# Reading an antibody interface with a Hymenobacter sorting domain

The target is a secretion system C-terminal sorting domain-containing protein from Hymenobacter, possibly just one domain of it: MVYPNPSSGVVHISVTGFEGRKTEMRVLNVIGTVVYRETITELDNRFTRTLDLSRFASGLYYVKIDADNNSVMRKLVIR

The starting binder is an antibody Fv: VH: EVQLVESGGGLVQPGGSLKLSCAASGFTLSDFNVHWVRQASGKGLEWVGRIRVKSDNYATAYAASMRGRLTISRDDSKNTAFLQMNSLKSDDTAMYYCVIMLTVDTMQWGQGTLVTVSS VL: DIVMTQSPLSLSVTPGEPASISCRSSQSLVLADGSTLLEWYLQKPGQSPQPLIYLLSNRFSGVPDRFSGSGSGTDFTLKIIRVEAEDAGTYYCMQYSKDSSTFGQGTRLEIK

Predicted complex (target, then binder):
Amino acid sequence: MVYPNPSSGVVHISVTGFEGRKTEMRVLNVIGTVVYRETITELDNRFTRTLDLSRFASGLYYVKIDADNNSVMRKLVIR
Amino acid sequence: EVQLVESGGGLVQPGGSLKLSCAASGFTLSDFNVHWVRQASGKGLEWVGRIRVKSDNYATAYAASMRGRLTISRDDSKNTAFLQMNSLKSDDTAMYYCVIMLTVDTMQWGQGTLVTVSS
Amino acid sequence: DIVMTQSPLSLSVTPGEPASISCRSSQSLVLADGSTLLEWYLQKPGQSPQPLIYLLSNRFSGVPDRFSGSGSGTDFTLKIIRVEAEDAGTYYCMQYSKDSSTFGQGTRLEIK
Repeated sequence: MVYPNPSSGVVHISVTGFEGRKTEMRVLNVIGTVVYRETITELDNRFTRTLDLSRFASGLYYVKIDADNNSVMRKLVIR
Repeated sequence: EVQLVESGGGLVQPGGSLKLSCAASGFTLSDFNVHWVRQASGKGLEWVGRIRVKSDNYATAYAASMRGRLTISRDDSKNTAFLQMNSLKSDDTAMYYCVIMLTVDTMQWGQGTLVTVSS
Repeated sequence: DIVMTQSPLSLSVTPGEPASISCRSSQSLVLADGSTLLEWYLQKPGQSPQPLIYLLSNRFSGVPDRFSGSGSGTDFTLKIIRVEAEDAGTYYCMQYSKDSSTFGQGTRLEIK
């Protein structure tokens, strides 16, 4: 879950249901540049991050979560 | 290797003008907003201003103390940002840095270029 | 512009002991979602500034966990649990709104 969306710059990313040992979160801009990367080696039942994109370009971003062979992607709009 | 390199500093007389450059290498500057920060010798940090990317209409903002004397611009085809300073005063003597947010939790600073305004 | 005021302006601390630096803003830095647009920086002698904390309490990459930020509305604190010799330098708080950024005047930390 990614909120608020659209956002003025500060976003909250909440992840549940990834019970693998290793999870990677990436936030990418529209041209594929990674603006945030985090590897989570142990995941309790949920994981929350607050990111500040206010000093980046406005527009479309992608939040990608990879755990083992599973992948989830969400669109994020920064206005 | 990601780098920002400022240039164009030097000695100038009061009332003069100077244009600083911030050249990026190892990455595409057009993806990033560019900030200018200065520091007089033995003094604190002072934010000067910034320019946003093209998709944000190159919007600029300036510190109140600097308005009317500065113009921040960029030439994305040259991977370079600029700080034009006019009507320079002795208290504008400082090291000038350009700065970007490379990622959410990392920054890139240049090494700085020294501007000396001496009467 | 928002004025940022630091205290103390100078601090001398024995290695291994805690340090606490305060910063006050002339206006609230809290967004509608409760997030606080405040950063902390360290400038070691002869070096360009290095970022420590963003969004009040989040450490930049590579910053040791002995550094922590906290605060409310207009009053903010940077804490160092156990000061090490490499922590010597000048600490700055900074607010960063869409329209401007403003640094505090700095706090010099010396190691006894």

The site combines the target's strand residues V10, H12, V35, Y36 and T50 to D52 with its loop residues N29, I31, T33, V34 and L53 to S58. Numbering runs sequentially along each chain rather than following an antibody scheme. Every structure and binding effect here is computed, not measured. Each mutant is built on the running best and compared with it.

## 1. Heavy-chain M107Q

In CDR-H3, M107 only grazes target R55. Would you keep the M107Q mutant or drop it?

Prediction: Keep it; modelled binding improves, making this the running best. Glutamine is more polar but sits just as lightly against target R55, so the contacts don't explain the gain.

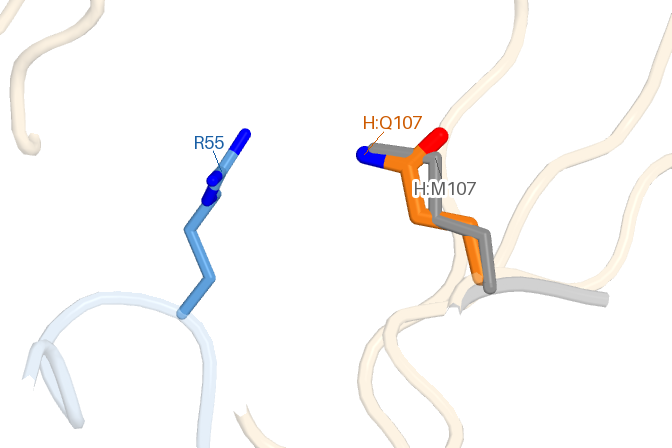
Heavy-chain M107Q beside target R55, with the old side chain gray, the new one orange and target residues blue. The close-ups each come from a single predicted structure, whose polar contacts are dashed; a bond that most other predictions lack is treated as absent in the text.

## 2. Heavy-chain D31K and N33W, light-chain L55Y and M94Q

Heavy-chain D31 brushes target I31, and heavy-chain N33 hydrogen-bonds to the target R55 backbone. Light-chain L55 rests on target V10 and D52, while light-chain M94 skims target R55. Can you tell me whether these mutations improve or worsen binding?

Prediction: They worsen computed binding greatly and are dropped. No reliable pose emerges. The larger aromatic side chains may crowd the interface, but no single mutation can be blamed.

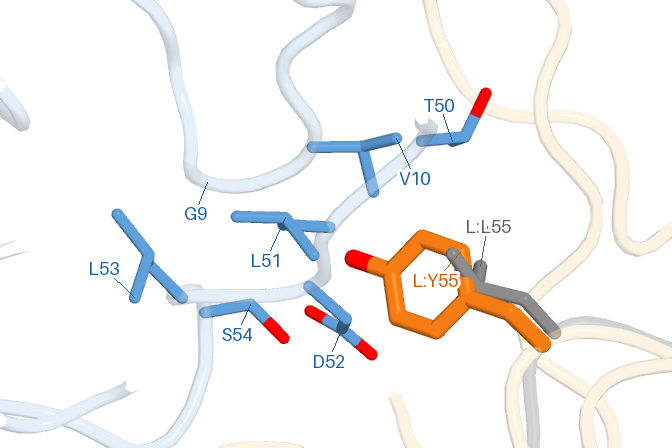
Light-chain L55Y near target V10, T50 and D52, overlaid on the earlier design's pose.

## 3. Heavy-chain M101R

M101, in CDR-H3, lies against target R55 and F56. Does M101R weaken or strengthen the association?

Prediction: It sharply weakens the modelled association and is dropped. The pose becomes uncertain. Methionine offers a flexible, nonpolar surface, whereas arginine would probably put a positive charge beside the target's own arginine.

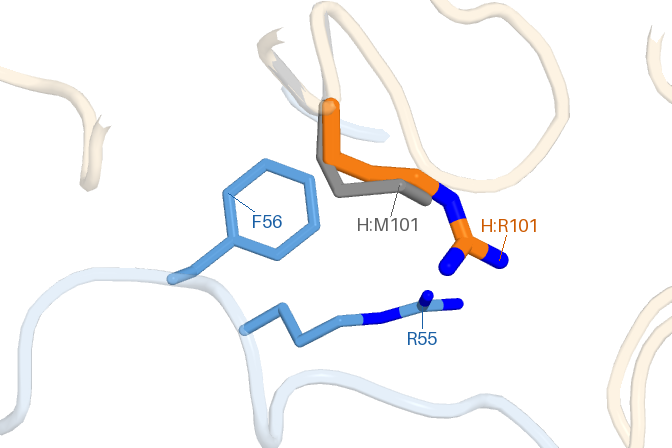
Heavy-chain M101R with target R55 and F56, overlaid on the earlier design's pose.

## 4. Heavy-chain D31E

D31, in CDR-H1, makes only glancing contact with target I31. Would you keep D31E or drop it?

Prediction: Keep it; predicted binding improves, and this becomes the running best. E31 hydrogen-bonds to target N29 and T33 and packs against target I31 and T33. The charge is unchanged, so the extra methylene probably supplies the reach that aspartate lacks.

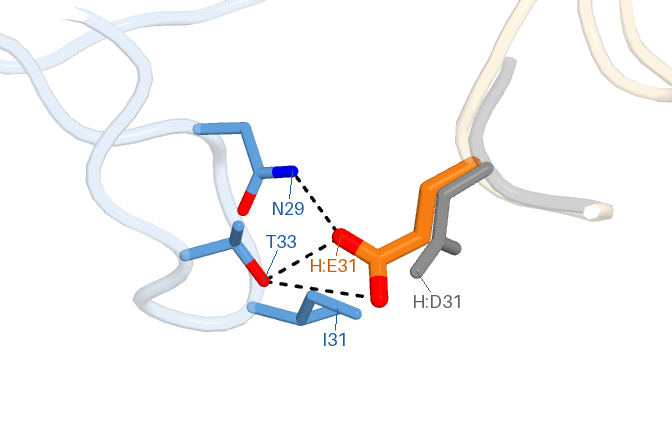
Heavy-chain D31E with target N29, I31 and T33.

## 5. Heavy-chain N33H, light-chain V30L, A32S and S97N

Heavy-chain N33, in CDR-H1, hydrogen-bonds to the target R55 backbone. The three light-chain residues have no lasting contact with the target. Can you tell me whether this set improves or worsens binding?

Prediction: It improves computed binding, and all four mutations join the running best. Heavy-chain H33 lies against target R55, F56 and A57 and hydrogen-bonds to the F56 backbone, a bond that heavy-chain R52 loses. The three new light-chain residues still make no steady contact.

Nearby, light-chain D33 gains packing with target H12, and light-chain L37 with target D52. Light-chain L55 trades target V10 and D52 for L51. A ring that both packs and hydrogen-bonds plausibly suits the target loop, but no mutant isolates the histidine's share.

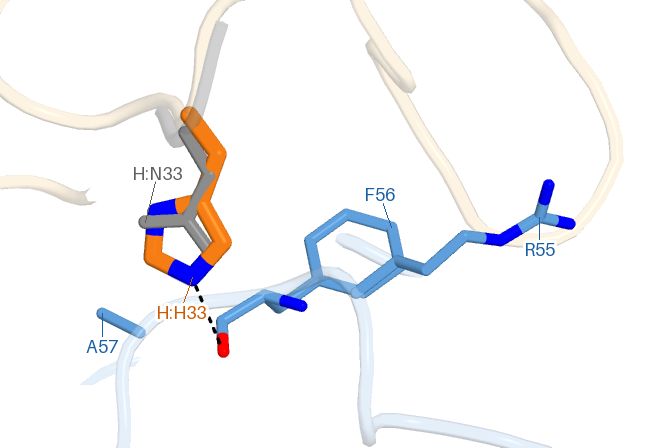
Heavy-chain N33H with target R55, F56 and A57.

## 6. Light-chain E39R

E39, in CDR-L1, forms a salt bridge with target R55. Does E39R weaken or strengthen the association?

Prediction: It severely weakens the modelled association and is dropped. No pose can be trusted, but reversing the charge presumably turns attraction to target R55 into repulsion.

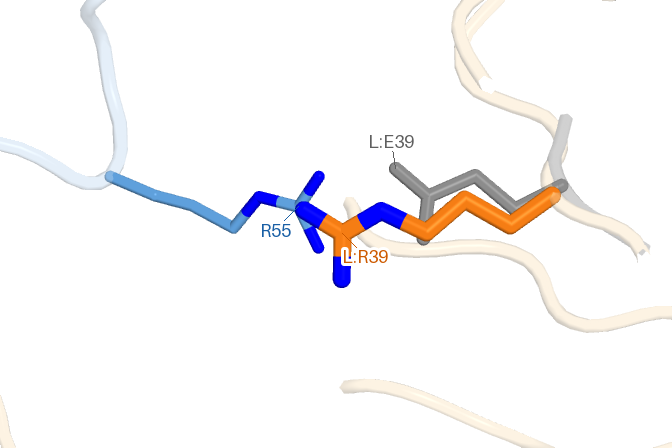
Light-chain E39R with target R55, overlaid on the earlier design's pose.

## 7. Heavy-chain R52L, light-chain D33E, L37Y and Y96D

Heavy-chain R52 skims target S54 and F56. In the light chain, D33 hydrogen-bonds and packs with target H12, L37 leans on target D52, and Y96 hydrogen-bonds and packs with both target D52 and R55. Would you keep this mutant or drop it?

Prediction: Drop it; predicted binding suffers badly. Heavy-chain L52 has no steady contact, and light-chain E33 leaves target H12 to graze S8. Light-chain Y37 covers target V10, D52 and S54, while light-chain D96 forms a salt bridge with target R55. These gains apparently cannot offset the lost hydrogen bonds, though the four effects are entangled.

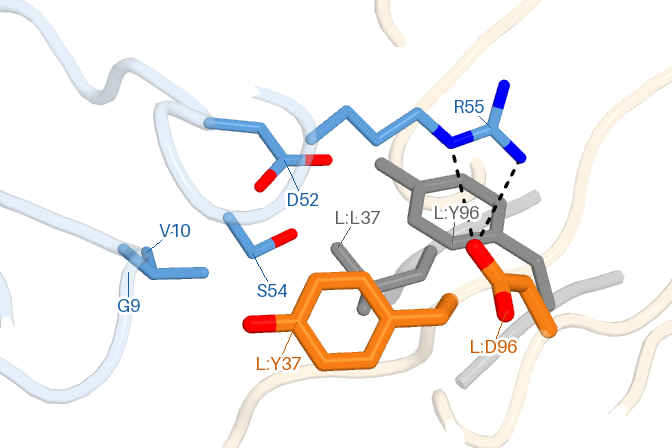
Light-chain L37Y and Y96D near target V10, D52, S54 and R55.

## 8. Heavy-chain D105N

D105, in CDR-H3, sits against target Y36. Can you tell me whether D105N improves or worsens binding?

Prediction: Neither; computed binding is about the same, and D105 stays. Asparagine keeps the contact with target Y36, suggesting that shape matters more than charge here.

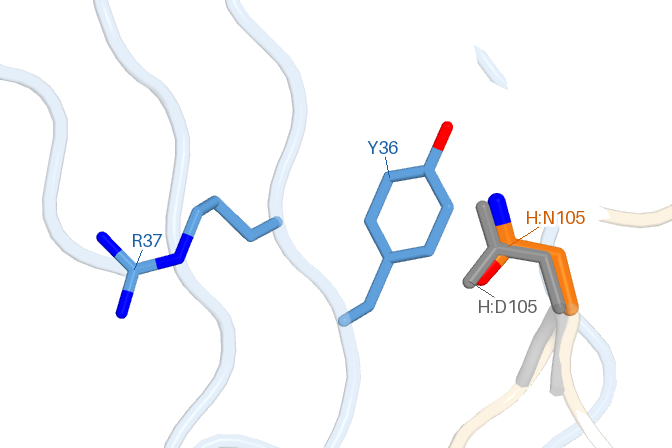
Heavy-chain D105N with target Y36 and R37.

## 9. Light-chain Y96D

Y96, in CDR-L3, engages target D52 and R55 through both packing and hydrogen bonds. Does Y96D on its own weaken or strengthen the association?

Prediction: It greatly weakens the modelled association and is dropped. D96 packs and forms a salt bridge with target R55 but loses target D52, as does light-chain L37. An ion pair seems a poor exchange for a tyrosine spanning both residues. This mutation alone could account for the result in mutant 7.

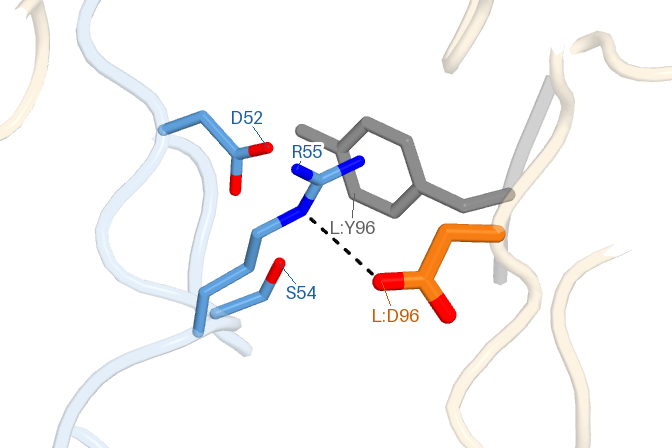
Light-chain Y96D with target D52, S54 and R55.

## 10. Heavy-chain V104S

V104, in CDR-H3, makes a backbone-to-backbone hydrogen bond with target V35 and nestles against target Y36 and F56. Would you keep V104S or drop it?

Prediction: Drop it; predicted binding suffers. The backbone bond survives, but the packing against both rings disappears, and light-chain D33 loses target H12. Serine is probably too small and polar for this aromatic patch.

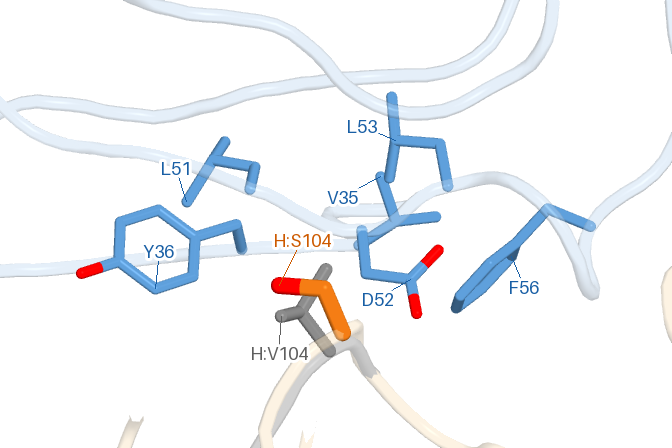
Heavy-chain V104S near target V35, Y36, L51 and F56.

## 11. Heavy-chain D56I

D56, in CDR-H2, hydrogen-bonds to both the backbone and side chain of target S58. Can you tell me whether D56I improves or worsens binding?

Prediction: It worsens computed binding by a wide margin and is dropped. I56 rests on target A57, but its side chain cannot hydrogen-bond. A little nonpolar contact apparently does not replace the polar grip on target S58.

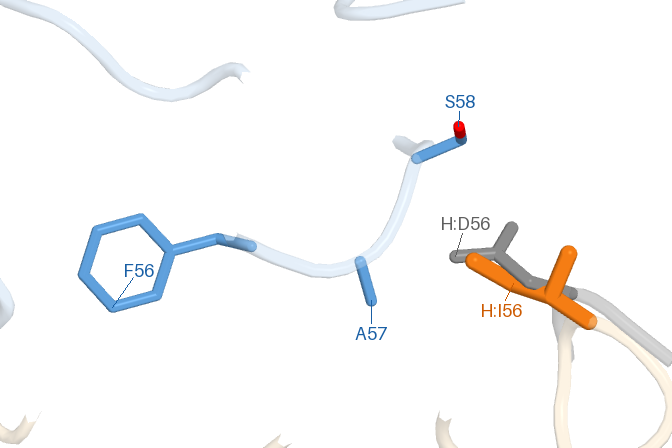
Heavy-chain D56I with target F56, A57 and S58.

## 12. Heavy-chain L102E

L102, in CDR-H3, just brushes target F56. Does L102E weaken or strengthen the association?

Prediction: Neither; the modelled association holds about steady, and L102 stays. Glutamate is equally peripheral to target F56, which may be why the new charge is tolerated.

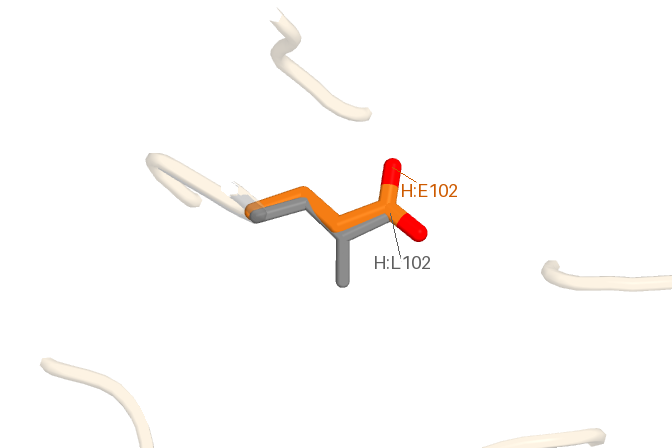
Heavy-chain L102E, with no target residue near enough to draw.

## 13. Heavy-chain D56S, light-chain S35L, L37Y and Y96R

Heavy-chain D56 hydrogen-bonds to target S58. In the light chain, S35 grazes target V10 and T50, L37 meets target D52, and Y96 holds target D52 and R55. Would you keep this mutant or drop it?

Prediction: Drop it; predicted binding falls steeply, with no dependable pose. Two positions that were sensitive on their own change together, and light-chain R96 might repel target R55. The individual costs remain unknown.

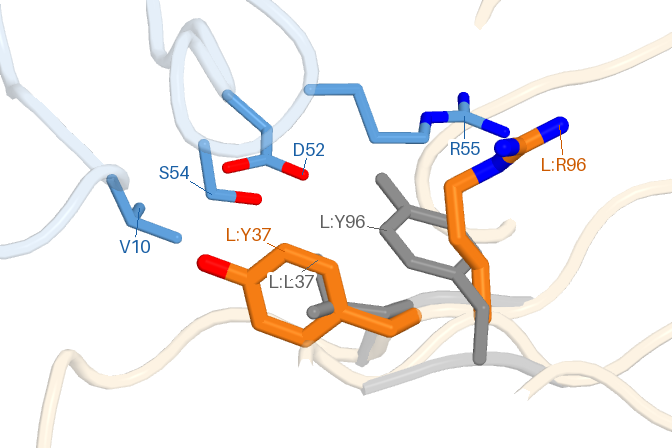
Light-chain Y96R and L37Y with target V10, D52, S54 and R55, overlaid on the earlier design's pose.

## 14. Light-chain Y96T

Y96 spans target D52 and R55 with its ring and hydroxyl. Can you tell me whether Y96T improves or worsens binding?

Prediction: It worsens computed binding greatly and is dropped. T96 hardly reaches target R55 and loses target D52, while light-chain E39 ends up near the like charge of D52. Threonine retains a hydroxyl, so, as with aspartate, the missing length and ring are the likely problem.

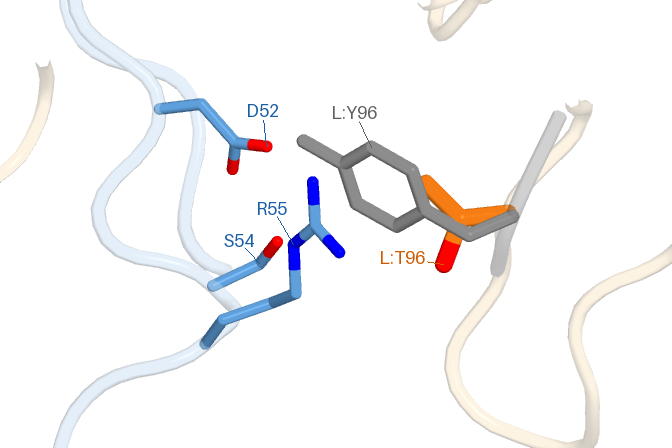
Light-chain Y96T with target D52, S54 and R55.

## 15. Heavy-chain S55K, light-chain D33M, S35Y and L37I

Heavy-chain S55 skims target A57 and S58. In CDR-L1, D33 hydrogen-bonds and packs with target H12, S35 brushes target V10 and T50, and L37 lies on target D52. Does this set weaken or strengthen the association?

Prediction: It sharply weakens the modelled association and is dropped. Heavy-chain K55 meets target S58, and light-chain Y35 packs against target V10 and H12, taking over the hydrogen bond to H12. However, light-chain M33 only grazes target P4, light-chain I37 has no steady contact, and light-chain Y96 loses its packing with target D52. The light chain may sit less well overall, but no one mutation can be singled out.

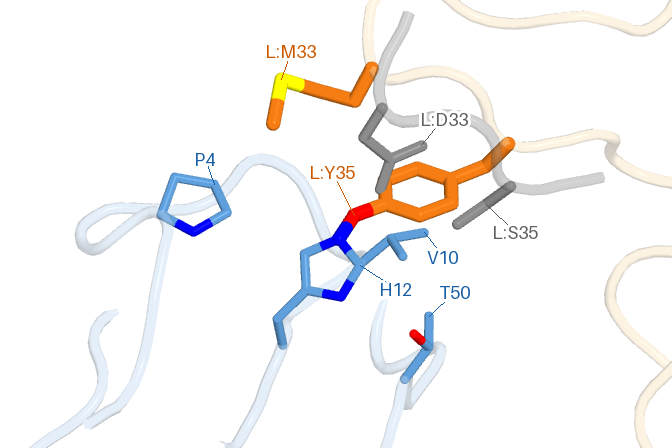
Light-chain S35Y and D33M with target P4, V10, H12 and T50.

## 16. Light-chain Y54R

Y54, a framework residue, lightly touches target Y36. Would you keep Y54R or drop it?

Prediction: Either way; predicted binding hardly shifts, and Y54 stays. Arginine skims target Y36, T50 and L51, contacts probably too faint to matter.

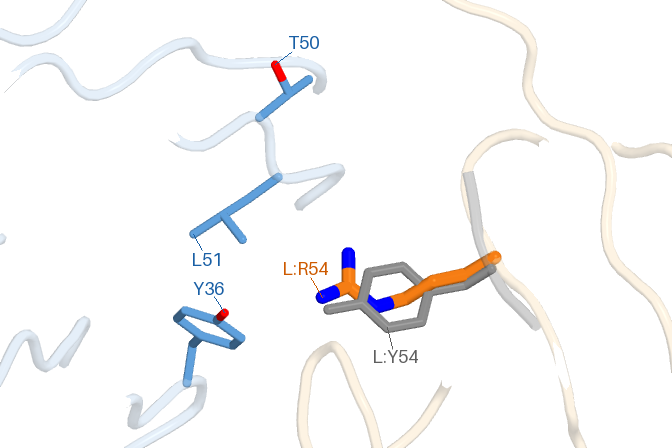
Light-chain Y54R with target Y36, T50 and L51.

## 17. Light-chain E39I

E39 pairs its negative charge with target R55. Can you tell me whether E39I improves or worsens binding?

Prediction: It worsens computed binding and is dropped. I39 only grazes target R55, and light-chain D33 and L37 lose target H12 and D52, respectively. The penalty is milder than with E39R, consistent with removing an attraction without adding repulsion.

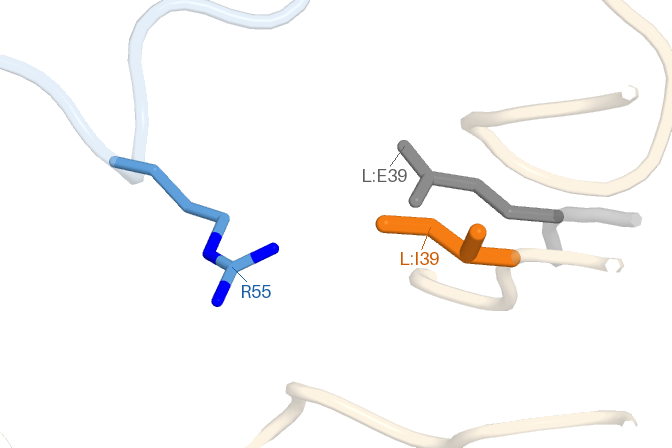
Light-chain E39I with target R55.

## 18. Heavy-chain L102I

L102 sits at the fringe of target F56. Does L102I weaken or strengthen the association?

Prediction: Neither; the modelled association is about the same, and L102 stays. Isoleucine, like glutamate, scarcely meets target F56, so this side chain seems to contribute little.

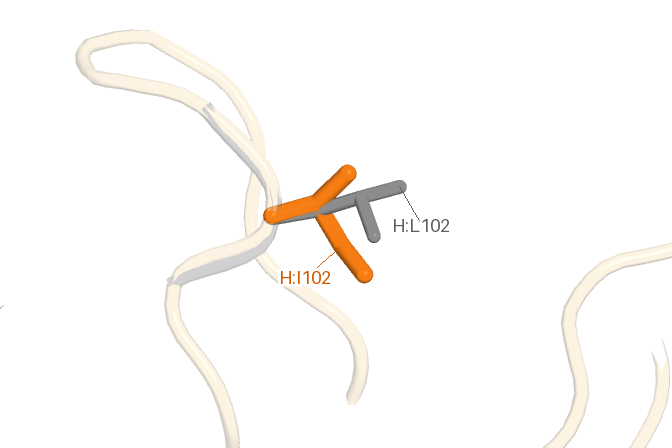
Heavy-chain L102I, with no target residue near enough to draw.

## What the target wants

The best design is mutant 5: VH: EVQLVESGGGLVQPGGSLKLSCAASGFTLSEFHVHWVRQASGKGLEWVGRIRVKSDNYATAYAASMRGRLTISRDDSKNTAFLQMNSLKSDDTAMYYCVIMLTVDTQQWGQGTLVTVSS VL: DIVMTQSPLSLSVTPGEPASISCRSSQSLLLSDGSTLLEWYLQKPGQSPQPLIYLLSNRFSGVPDRFSGSGSGTDFTLKIIRVEAEDAGTYYCMQYNKDSSTFGQGTRLEIK

It carries heavy-chain D31E, N33H and M107Q with light-chain V30L, A32S and S97N. Its predicted binding is far better than the starting design's, and its interface is modelled with confidence.

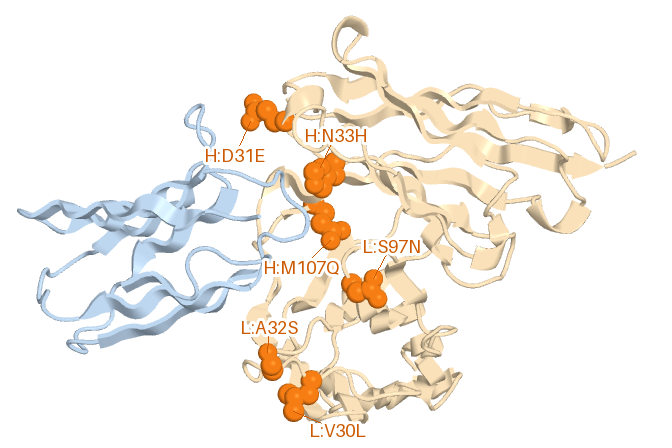
The whole final complex, with the target pale blue, the binder pale orange and side chains that differ from the start as orange spheres.

Around target D52 and R55, the predictions favor a tyrosine at light-chain 96 to span both and an acid at light-chain 39 to pair with R55. Beside target R55 and F56, they favor methionine over arginine at heavy-chain 101. Against target Y36 and F56, they favor nonpolar valine at heavy-chain 104.

At the target's polar loop residues, the predictions favor hydrogen-bonding acids: aspartate at heavy-chain 56 for S58, and the longer glutamate at heavy-chain 31 for N29 and T33. Heavy-chain H33 and light-chain D33 make plausible contributions, though neither is tested alone, and the predicted benefit of heavy-chain Q107 is unexplained. Heavy-chain 102 and 105 and light-chain 54 tolerate the replacements tried.

The predictions argue against placing positive charge beside target R55, shortening the side chains that cover target D52, Y36 and F56, or trading a salt bridge or well-placed hydrogen bonds for nonpolar bulk.